# Tuning a minibinder against a MerR family regulator

The starting design was an 84-residue helical minibinder, modeled against a MerR family transcriptional regulator from Alphaproteobacteria.

Target sequence: MPHRTVTTARAAEIVGVGYEGLRSYLKRGLGGRAGMLPGFHKPGTDIHDDPNPRAKWKRFSVPDLCLFRMAKLLIDAGFTFEAANSVVSQQDLWSAFAHDRKPVPRLMAIWPPYGNHIIYEPDQMELLKKALEEAPEIVTLINLGEVHAHVLAALGSEGSPRADAEQSAA

Starting binder: MDELVKEILEVLDGKNEFLAYRLFYLYIIASEDLGVSEEEYLSVVKKGVKKYREEHGEIKSEGFDNVVLEVKKLLIENKEAVKD

In silico complex, binder last:
């Protein structure tokens, strides 16, 4: 399953929002900087020529789901949509999730203005300790491994034909 | 690291791992939607990267979207021109 893609309906379920909630996020540009690609429709079609959310043609990778899950959790914690989107739109964050075949206990430190971040590898905890001595008064730490574990667990429970029957367009 | 990701990264001269993974996931979608093989896909990636470099020079982060768009365009064109 590490290289599966899912449609919008499956993505919403995995992320933990309603279908309309995820569609609202997507309309507002969630993860757009991460370079989401629609599926193929016609020869010669530009990947940006269909802004219409034909949900059954949109595909979301595991790293996309991780970013959406993070954004949902940040918004639940009180972040504005724009702040959450700035955090999850970082290329190095998407790449970290794309590189990992299984959850890796990385920590992401973020601070205002949001977009500021550092991703610490599991063997860099001493660097994190030192960085905190000079950090801003408030730093948020995000457990990237647990976000990844949530997404993969949800995908692992989908071994039945039911997932195919749930791919209805809105 | 997936072998296809390594091969894509070699096309990128060992640089821009983020772009390599974006192109890898484009393959996953193209394999599902267009039926392209890994070999066909790598050929298109090489052509797209070469075309981008000829027109724009070195690939930098602000150009990643354009590289992906070029590869997608070439995949569609190849599908139209050579259909098995």
């Amino acid at each position: 399953m590490p290289h599966r893609t899912v449609t919008t309906a499956r993505a919403a379920e995995i992320v933990g929002v309603g279908y309309e909630g995820l569609r609202s996020y997507l309309k507002r540009g969630l993860g757009g900087r991460a370079g989401m690609l629609p599926g193929f429709h016609k020869p010669g079609t530009d990947i940006h020529d269909d802004p219409n959310p034909r949900a059954k043609w949109k595909r979301f990778s595991v790293p996309d789901l991780c970013l959406f899950r993070m954004a949902k959790l940040l918004i639940d914690a009180g972040f504005t949509f724009e702040a959450a989107n700035s955090v999850v739109s970082q290329q190095d964050l998407w790449s970290a999730f794309a590189h990992d075949r299984k959850p890796v206990p990385r920590l992401m430190a973020i601070w205002p203005p949001y977009g500021n971040h550092i991703i610490y590898e599991p063997d860099q905890m001493e660097l994190l300790k030192k960085a905190l001595e000079e950090a801003p008064e408030i730093v948020t730490l995000i457990n990237l491994g647990e976000v990844h574990a949530h997404v993969l667990a949800a995908l692992g429970s989908e071994g039945s034909p039911r997932a195919d029957a749930e791919q209805s367009a809105a | 690291m997936d072998e296809l990701v390594k091969e894509i990264l070699e096309v990128l001269d060992g640089k821009n791992e983020f772009l390599a993974y974006r192109l890898f996931y484009l393959y996953i979608i193209a394999s599902e939607d267009l039926g392209v093989s890994e070999e066909e896909y790598l050929s298109v990636v090489k052509k797209g990267v070469k075309k981008y470099r000829e027109e724009h020079g070195e690939i930098k982060s602000e150009g990643f979207d354009n590289v992906v768009l070029e590869v997608k365009k070439l995949l569609i064109e190849n599908k139209e021109a050579v259909k098995d």

The binder's helix 2 made most of the contacts. At one end, its Phe18, Tyr21, Arg22 and Tyr25 gathered around target Trp94. At the other, its Glu32 and Asp33 formed salt bridges with target Arg59, while hydrophobic side chains from helices 2 and 4 surrounded target Phe40.

All structures and binding effects here were computed, and none was tested by experiment. Mutations were always in the binder, and each mutant was built on the best design up to that point, called the parent sequence.

## 1. Tyr21 and Ile28

This mutant had phenylalanine in place of Tyr21, which lay against target Trp94, Ala98 and His99, and histidine in place of Ile28, which grazed target His3 and Thr5. The prediction was that the pair might render the binder less potent than the parent sequence, which was kept. No reliable pose emerged, so contacts could not show whether the missing hydroxyl or the more polar histidine was responsible.

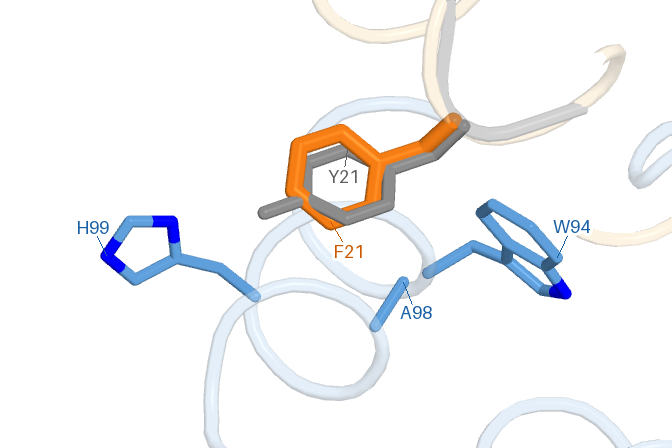
Phenylalanine in place of Tyr21, overlaid on the parent's pose near target Trp94, Ala98 and His99, with the old side chain gray, the new one orange and target residues blue. Dashes in these pictures mark polar contacts in a single prediction; only those that persist from model to model count as bonds in the text.

## 2. Tyr21 and Glu80

Here asparagine went in place of Tyr21, and methionine in place of Glu80, which only brushed target Gly44. With these mutations, the binder likely ranked below the parent sequence, and both were dropped. Its placement was uncertain. A small polar amide plausibly covered the target's Trp94 and Ala98 less well than a ring had.

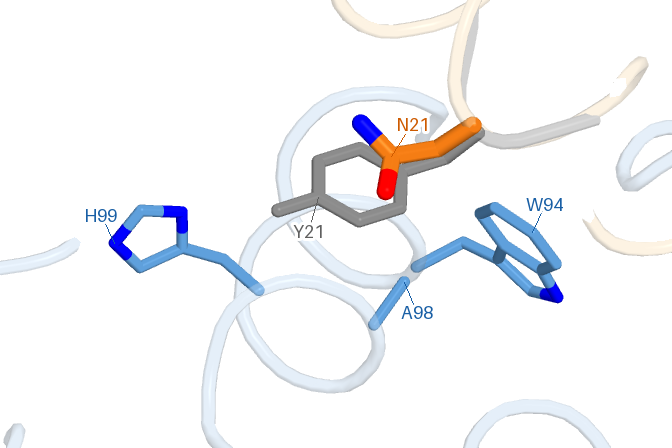
Asparagine in place of Tyr21, overlaid on the parent's pose near target Trp94, Ala98 and His99.

## 3. Lys72 and Ile76

The mutations were methionine in place of Lys72 and aspartate in place of Ile76, both helix 4 residues that rested on target Phe40. After them, the binder was predicted to bind far more tightly, and this mutant became the parent sequence.

The pose shifted, and binder Leu26, Ile29 and Ala30 left target Phe40. Met72 settled against target Pro38, Arg54 and Trp57, while Asp76 formed a salt bridge with target Lys56 and a hydrogen bond to Trp57. A flexible nonpolar chain beside an acid probably suited this patch of rings and positive charges, though their separate contributions were unknown.

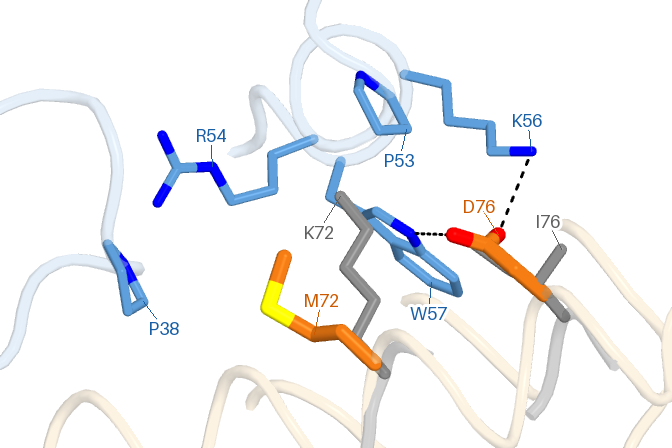
Methionine in place of Lys72 and aspartate in place of Ile76, with the old binder overlaid on the new pose near target Pro38, Arg54, Lys56 and Trp57.

## 4. Phe24 and Asp76

Next came tryptophan in place of Phe24, which now lacked a steady target contact, and tyrosine in place of Asp76, the partner of target Lys56 and Trp57. In the parent sequence, these seemed highly unfavorable to predicted binding, and neither was retained. The model found no dependable pose. Tyrosine could not supply the salt bridge, and either larger ring may have caused crowding.

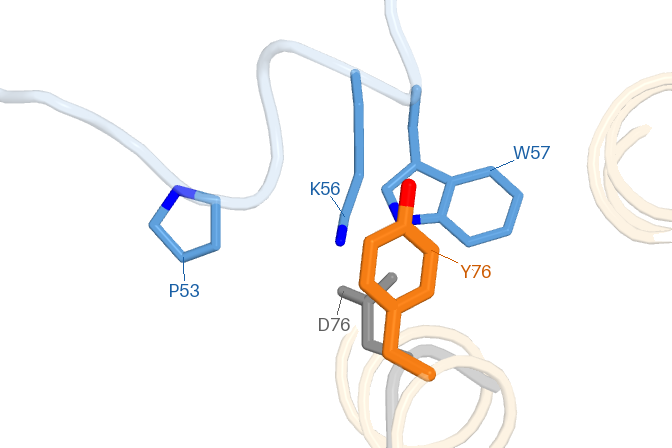
Tyrosine in place of Asp76, overlaid on the parent's pose near target Pro53, Lys56 and Trp57.

## 5. Phe24 and Leu74

This mutant carried tyrosine in place of Phe24 and tryptophan in place of Leu74, neither of which consistently touched the target. What they did to predicted binding was weaken it, so the parent sequence stayed. Tyr24 just reached target Arg4, Trp74 found no lasting partner, and binder Met72 lost target Arg54. These small changes did not clearly explain the decline.

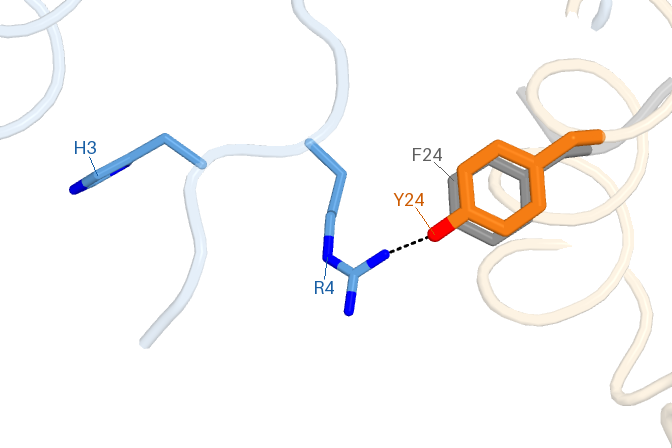
Tyrosine in place of Phe24, near target His3 and Arg4.

## 6. Tyr21 and Leu26

Leucine went in place of Tyr21, still against target Trp94, Ala98 and His99, and valine in place of Leu26, which touched target Leu37 and Trp57. In the model, this mutant looked neither better nor worse than the parent sequence, and did not replace it. Leu21 kept the tyrosine's partners and added target Ser95, while Val26 held only Trp57. Position 21 apparently could manage without a ring or hydroxyl, at least in this pairing.

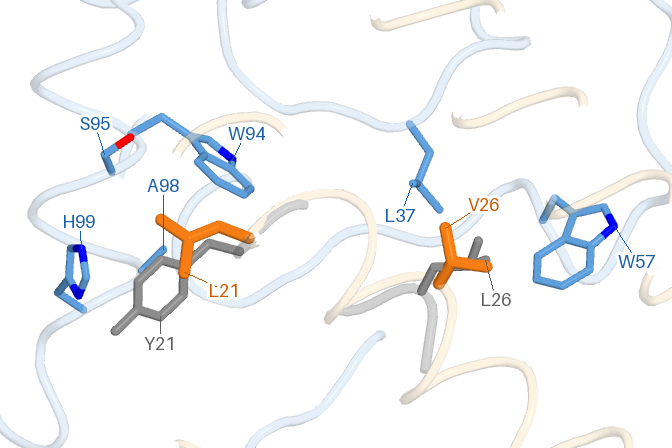
Leucine in place of Tyr21 and valine in place of Leu26, near target Leu37, Trp57, Trp94, Ala98 and His99.

## 7. Ile29 and Asp65

Arginine was put in place of Ile29, which nestled among target Thr5, Trp57 and Arg59, and leucine in place of Asp65, which leaned on target Pro38. Modeling suggested these might render the binder far less potent than the parent sequence, and they were discarded. No trustworthy pose resulted. Arginine would have brought positive charge close to target Arg59, a plausible penalty, although Leu65 could also have contributed.

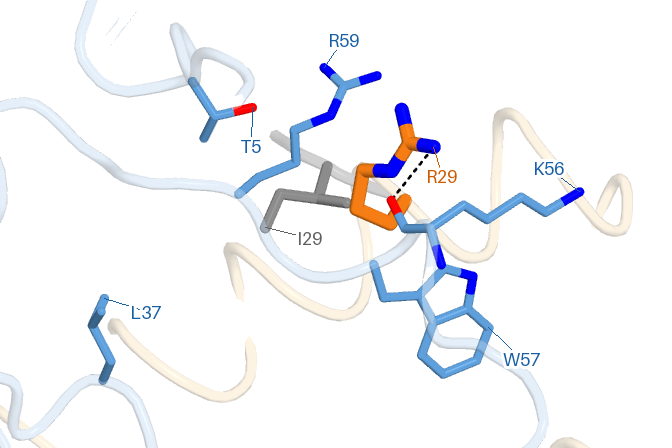
Arginine in place of Ile29, near target Thr5, Lys56, Trp57 and Arg59.

## 8. Phe18 and Asp76

This mutant had aspartate in place of Phe18, which touched target Ala34, Gly35, Gln91 and Trp94, and methionine in place of Asp76, the salt-bridge partner of target Lys56. With both, the binder likely ranked far below the parent sequence, which remained.

The pose moved. Asp18 made a hydrogen bond to target Ser95 but gave up the ring's contacts, and Met76 touched target Trp57 without the salt bridge or hydrogen bond. Either loss could have mattered.

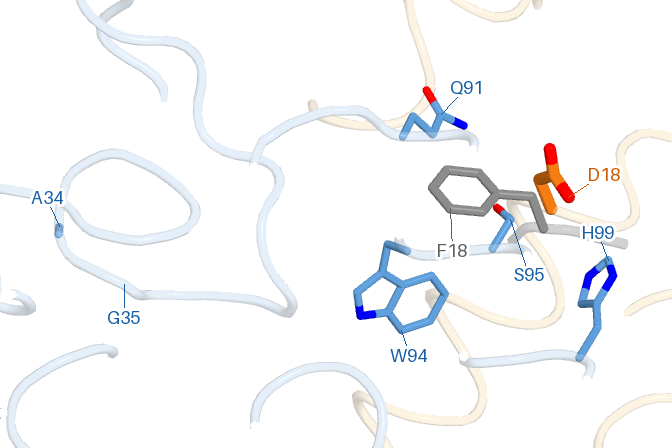
Aspartate in place of Phe18, near target Ala34, Gly35, Gln91, Trp94 and Ser95.

## 9. Ala30 and Met72

Serine went in place of Ala30, at the edge of target Trp57, and alanine in place of Met72, which lay across target Pro38, Arg54 and Trp57. Afterward, the binder was expected to bind far more loosely, and the parent sequence was kept. The complex could not be modeled with confidence. Alanine was probably too short to fill methionine's space, and serine added polarity beside the same tryptophan.

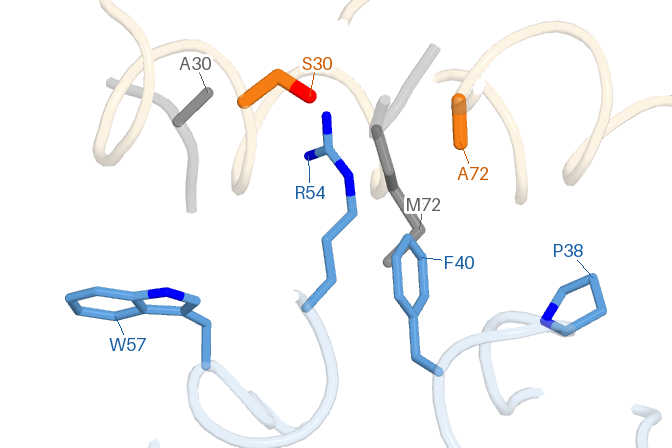
Alanine in place of Met72 and serine in place of Ala30, near target Pro38, Arg54 and Trp57.

## 10. Ile28 and Ile29

The mutations were threonine in place of Ile28, which contacted target Arg4 and Thr5, and methionine in place of Ile29, which contacted target Thr5, Trp57 and Arg59. They seemed strongly unfavorable to computed binding and were not carried forward. Thr28 met target His3 instead, and Met29 touched target Leu37, Trp57 and Arg59. Both had left Thr5, suggesting that the branched isoleucines fitted this spot better.

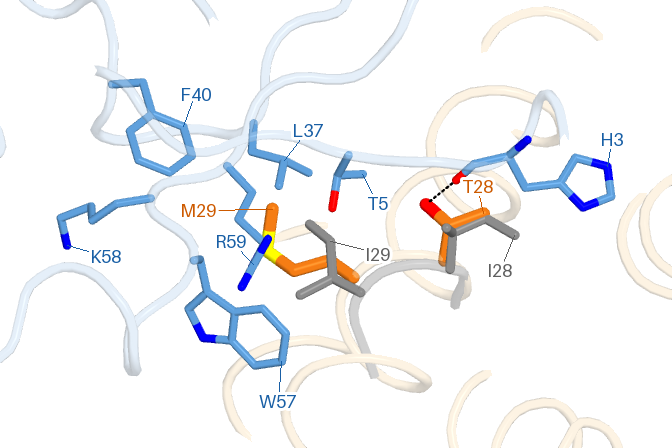
Methionine in place of Ile29 and threonine in place of Ile28, near target His3, Thr5, Leu37, Trp57 and Arg59.

## 11. Phe18 and Leu34

Here asparagine went in place of Phe18, which sat against target Ala34, Gly35, Gln91 and Trp94, and phenylalanine in place of Leu34, which touched target Trp57. What these did to predicted binding was strengthen it greatly, making this mutant the parent sequence.

Asn18 hydrogen-bonded to target Ser95 and to the backbones of target Ala34 and Gln91. Phe34 covered target Lys56 as well as Trp57, and binder Phe64 gained contact with target Gln91. Unlike the aspartate in mutant 8, asparagine could donate hydrogen bonds to backbone carbonyls. That may have helped, as may the broader ring at position 34.

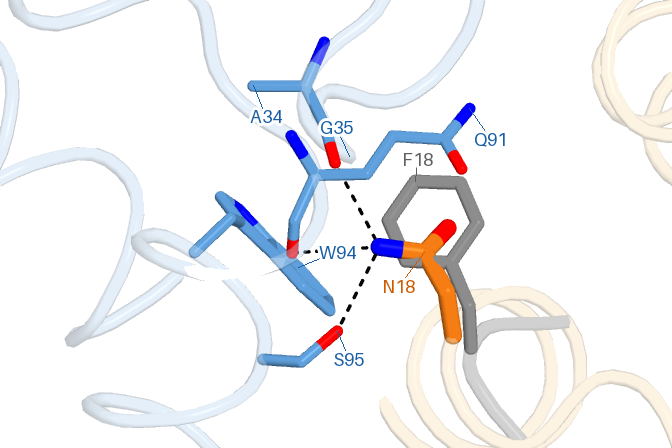
Asparagine in place of Phe18, near target Ala34, Gly35, Gln91, Trp94 and Ser95.

## 12. Glu17 and Phe64

This mutant carried tyrosine in place of Glu17, which skimmed target His99, and serine in place of Phe64, which rested on target Gln91. It looked like a much worse binder in the model, so the parent sequence stood. Neither new residue held a steady contact, and binder Asn18 lost its bond to the target's Gln91 backbone. The Phe64 ring may have supported that polar network.

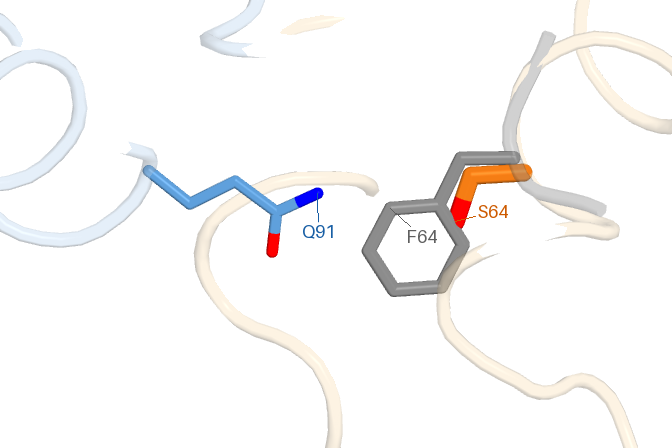
Serine in place of Phe64, near target Gln91.

## 13. Glu62 and Met72

Threonine went in place of Glu62, which lightly touched target Arg33, and asparagine in place of Met72, now against target Leu37, Pro38 and Trp57. The prediction was that these might render the binder far less potent than the parent sequence, and both were dropped. The pose was unresolved. A short polar side chain probably matched that nonpolar patch poorly, consistent with the alanine in mutant 9.

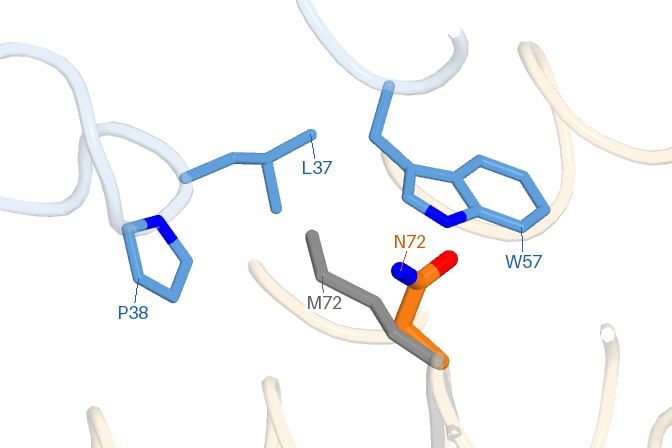
Asparagine in place of Met72, overlaid on the parent's pose near target Leu37, Pro38 and Trp57.

## 14. Asp2 and Asn18

Tryptophan was put in place of Asp2, in faint contact with target His3 and Arg101, and isoleucine in place of Asn18, which hydrogen-bonded to target Ala34, Gln91 and Ser95. With them, the binder likely ranked far below the parent sequence, which was retained. Trp2 lay against target His3, His99 and Arg101, and Ile18 against target Gln91 and Ser95. The added packing apparently could not make up for the lost hydrogen bonds.

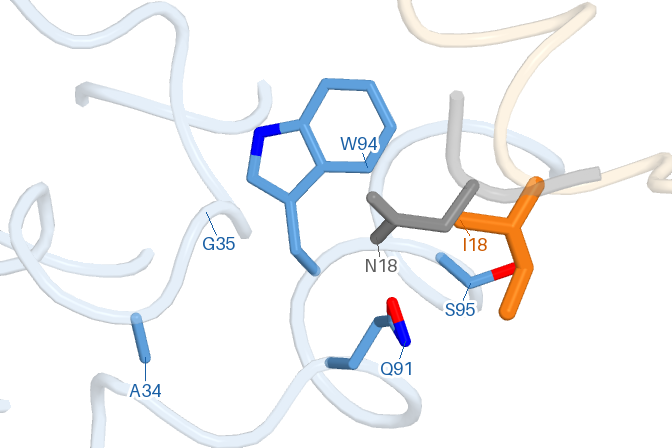
Isoleucine in place of Asn18, near target Ala34, Gln91 and Ser95.

## 15. Tyr21 and Phe34

This mutant had methionine in place of Tyr21, beside target Trp94, Ala98 and His99, and alanine in place of Phe34, beside target Lys56 and Trp57. After these mutations, the binder was predicted to bind much more loosely, and they were set aside. The pose shifted, neither new residue stayed in contact, and binder Asn18 lost its bonds to the target backbone. Altering both ends of helix 2 may have unseated it.

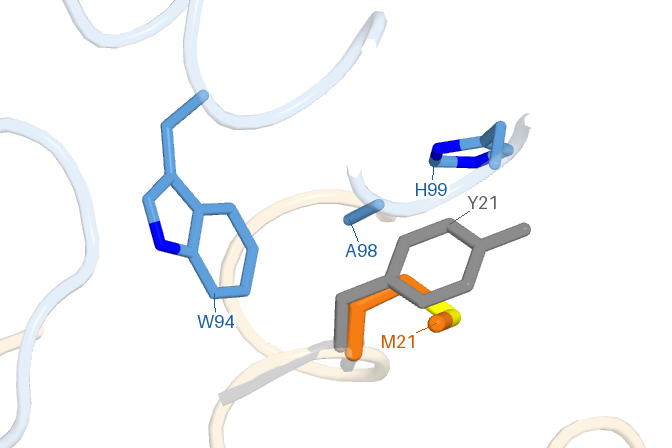
Methionine in place of Tyr21, near target Trp94, Ala98 and His99.

## 16. Met72 and Asp76

Alanine went in place of Met72, which touched target Leu37, Pro38 and Trp57, and lysine in place of Asp76, which paired with target Lys56. In the parent sequence, they seemed very unfavorable to modeled binding, and neither was kept. No convincing pose was found. Alanine presumably left a gap, while lysine would have turned an attraction to Lys56 into a repulsion.

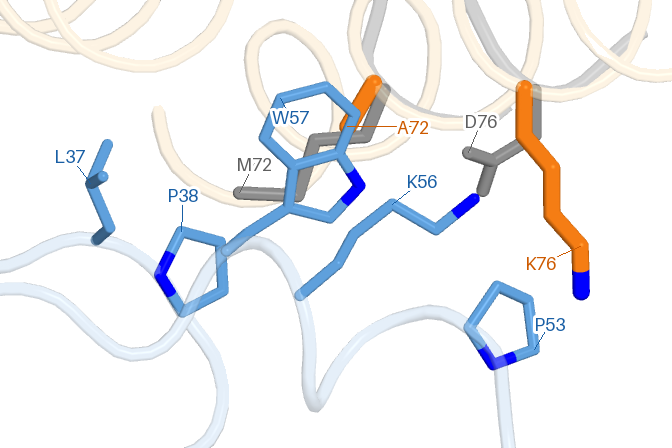
Alanine in place of Met72 and lysine in place of Asp76, overlaid on the parent's pose near target Leu37, Pro38, Lys56 and Trp57.

## 17. Asp2 and Tyr25

The mutations were glutamate in place of Asp2, which brushed target His3 and Arg101, and asparagine in place of Tyr25, which hydrogen-bonded to target His3 and lay against target Ser61, Pro63 and Trp94. What they did to predicted binding was weaken it sharply, leaving the parent sequence unchanged. The binder could not be placed reliably. Since the glutamate was a conservative swap, losing the broad tyrosine ring was the likelier cause.

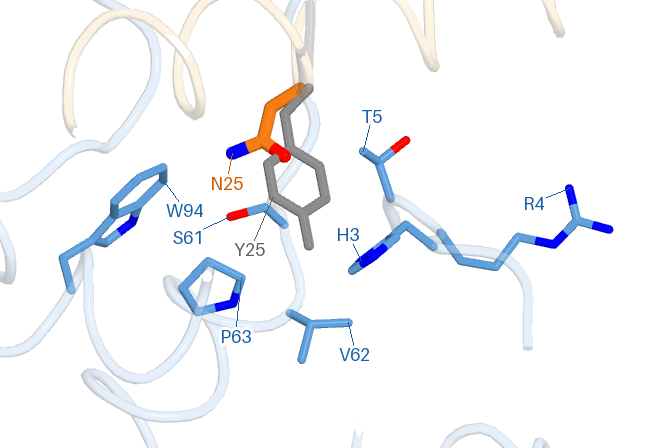
Asparagine in place of Tyr25, overlaid on the parent's pose near target His3, Ser61, Pro63 and Trp94.

## The best design and what the target wanted

Mutant 11 was the best overall, with a confidently modeled interface and far better predicted binding than the start. It carried asparagine in place of Phe18, phenylalanine in place of Leu34, methionine in place of Lys72 and aspartate in place of Ile76.

Final binder: MDELVKEILEVLDGKNENLAYRLFYLYIIASEDFGVSEEEYLSVVKKGVKKYREEHGEIKSEGFDNVVLEVMKLLDENKEAVKD

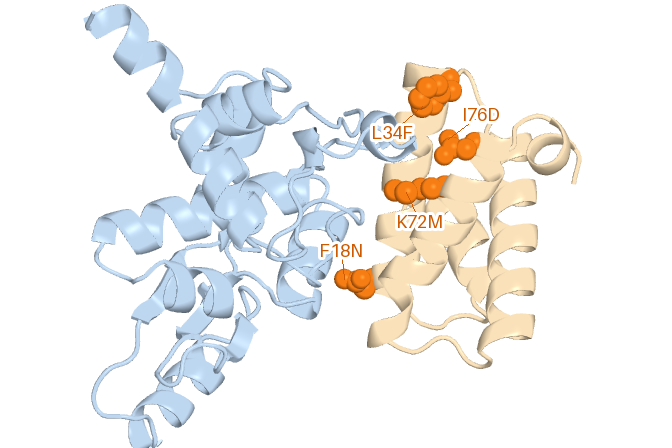
The whole final complex, with the target pale blue, the binder pale orange and the side chains that differ from the start as orange spheres.

Mutations came in pairs, so preferences at single positions were inferences. Around target Trp57, the predictions favored nonpolar bulk from the binder: methionine at 72, phenylalanine at 34 and isoleucine at 29. They also favored aspartate at 76, facing target Lys56. Binder Asp33 paired with target Arg59, but was never varied.

Around target Gln91 and Trp94, the predictions favored asparagine at binder position 18 for its hydrogen bonds, with phenylalanine nearby at 64. Tyrosine suited 25, and position 21 took tyrosine or, alongside Val26, leucine.

The changes to avoid, by the same predictions, were short side chains at 25, 34, 64 or 72, loss of the acid at 76, aspartate or isoleucine at 18, and positive charge facing the target's Lys56 or Arg59.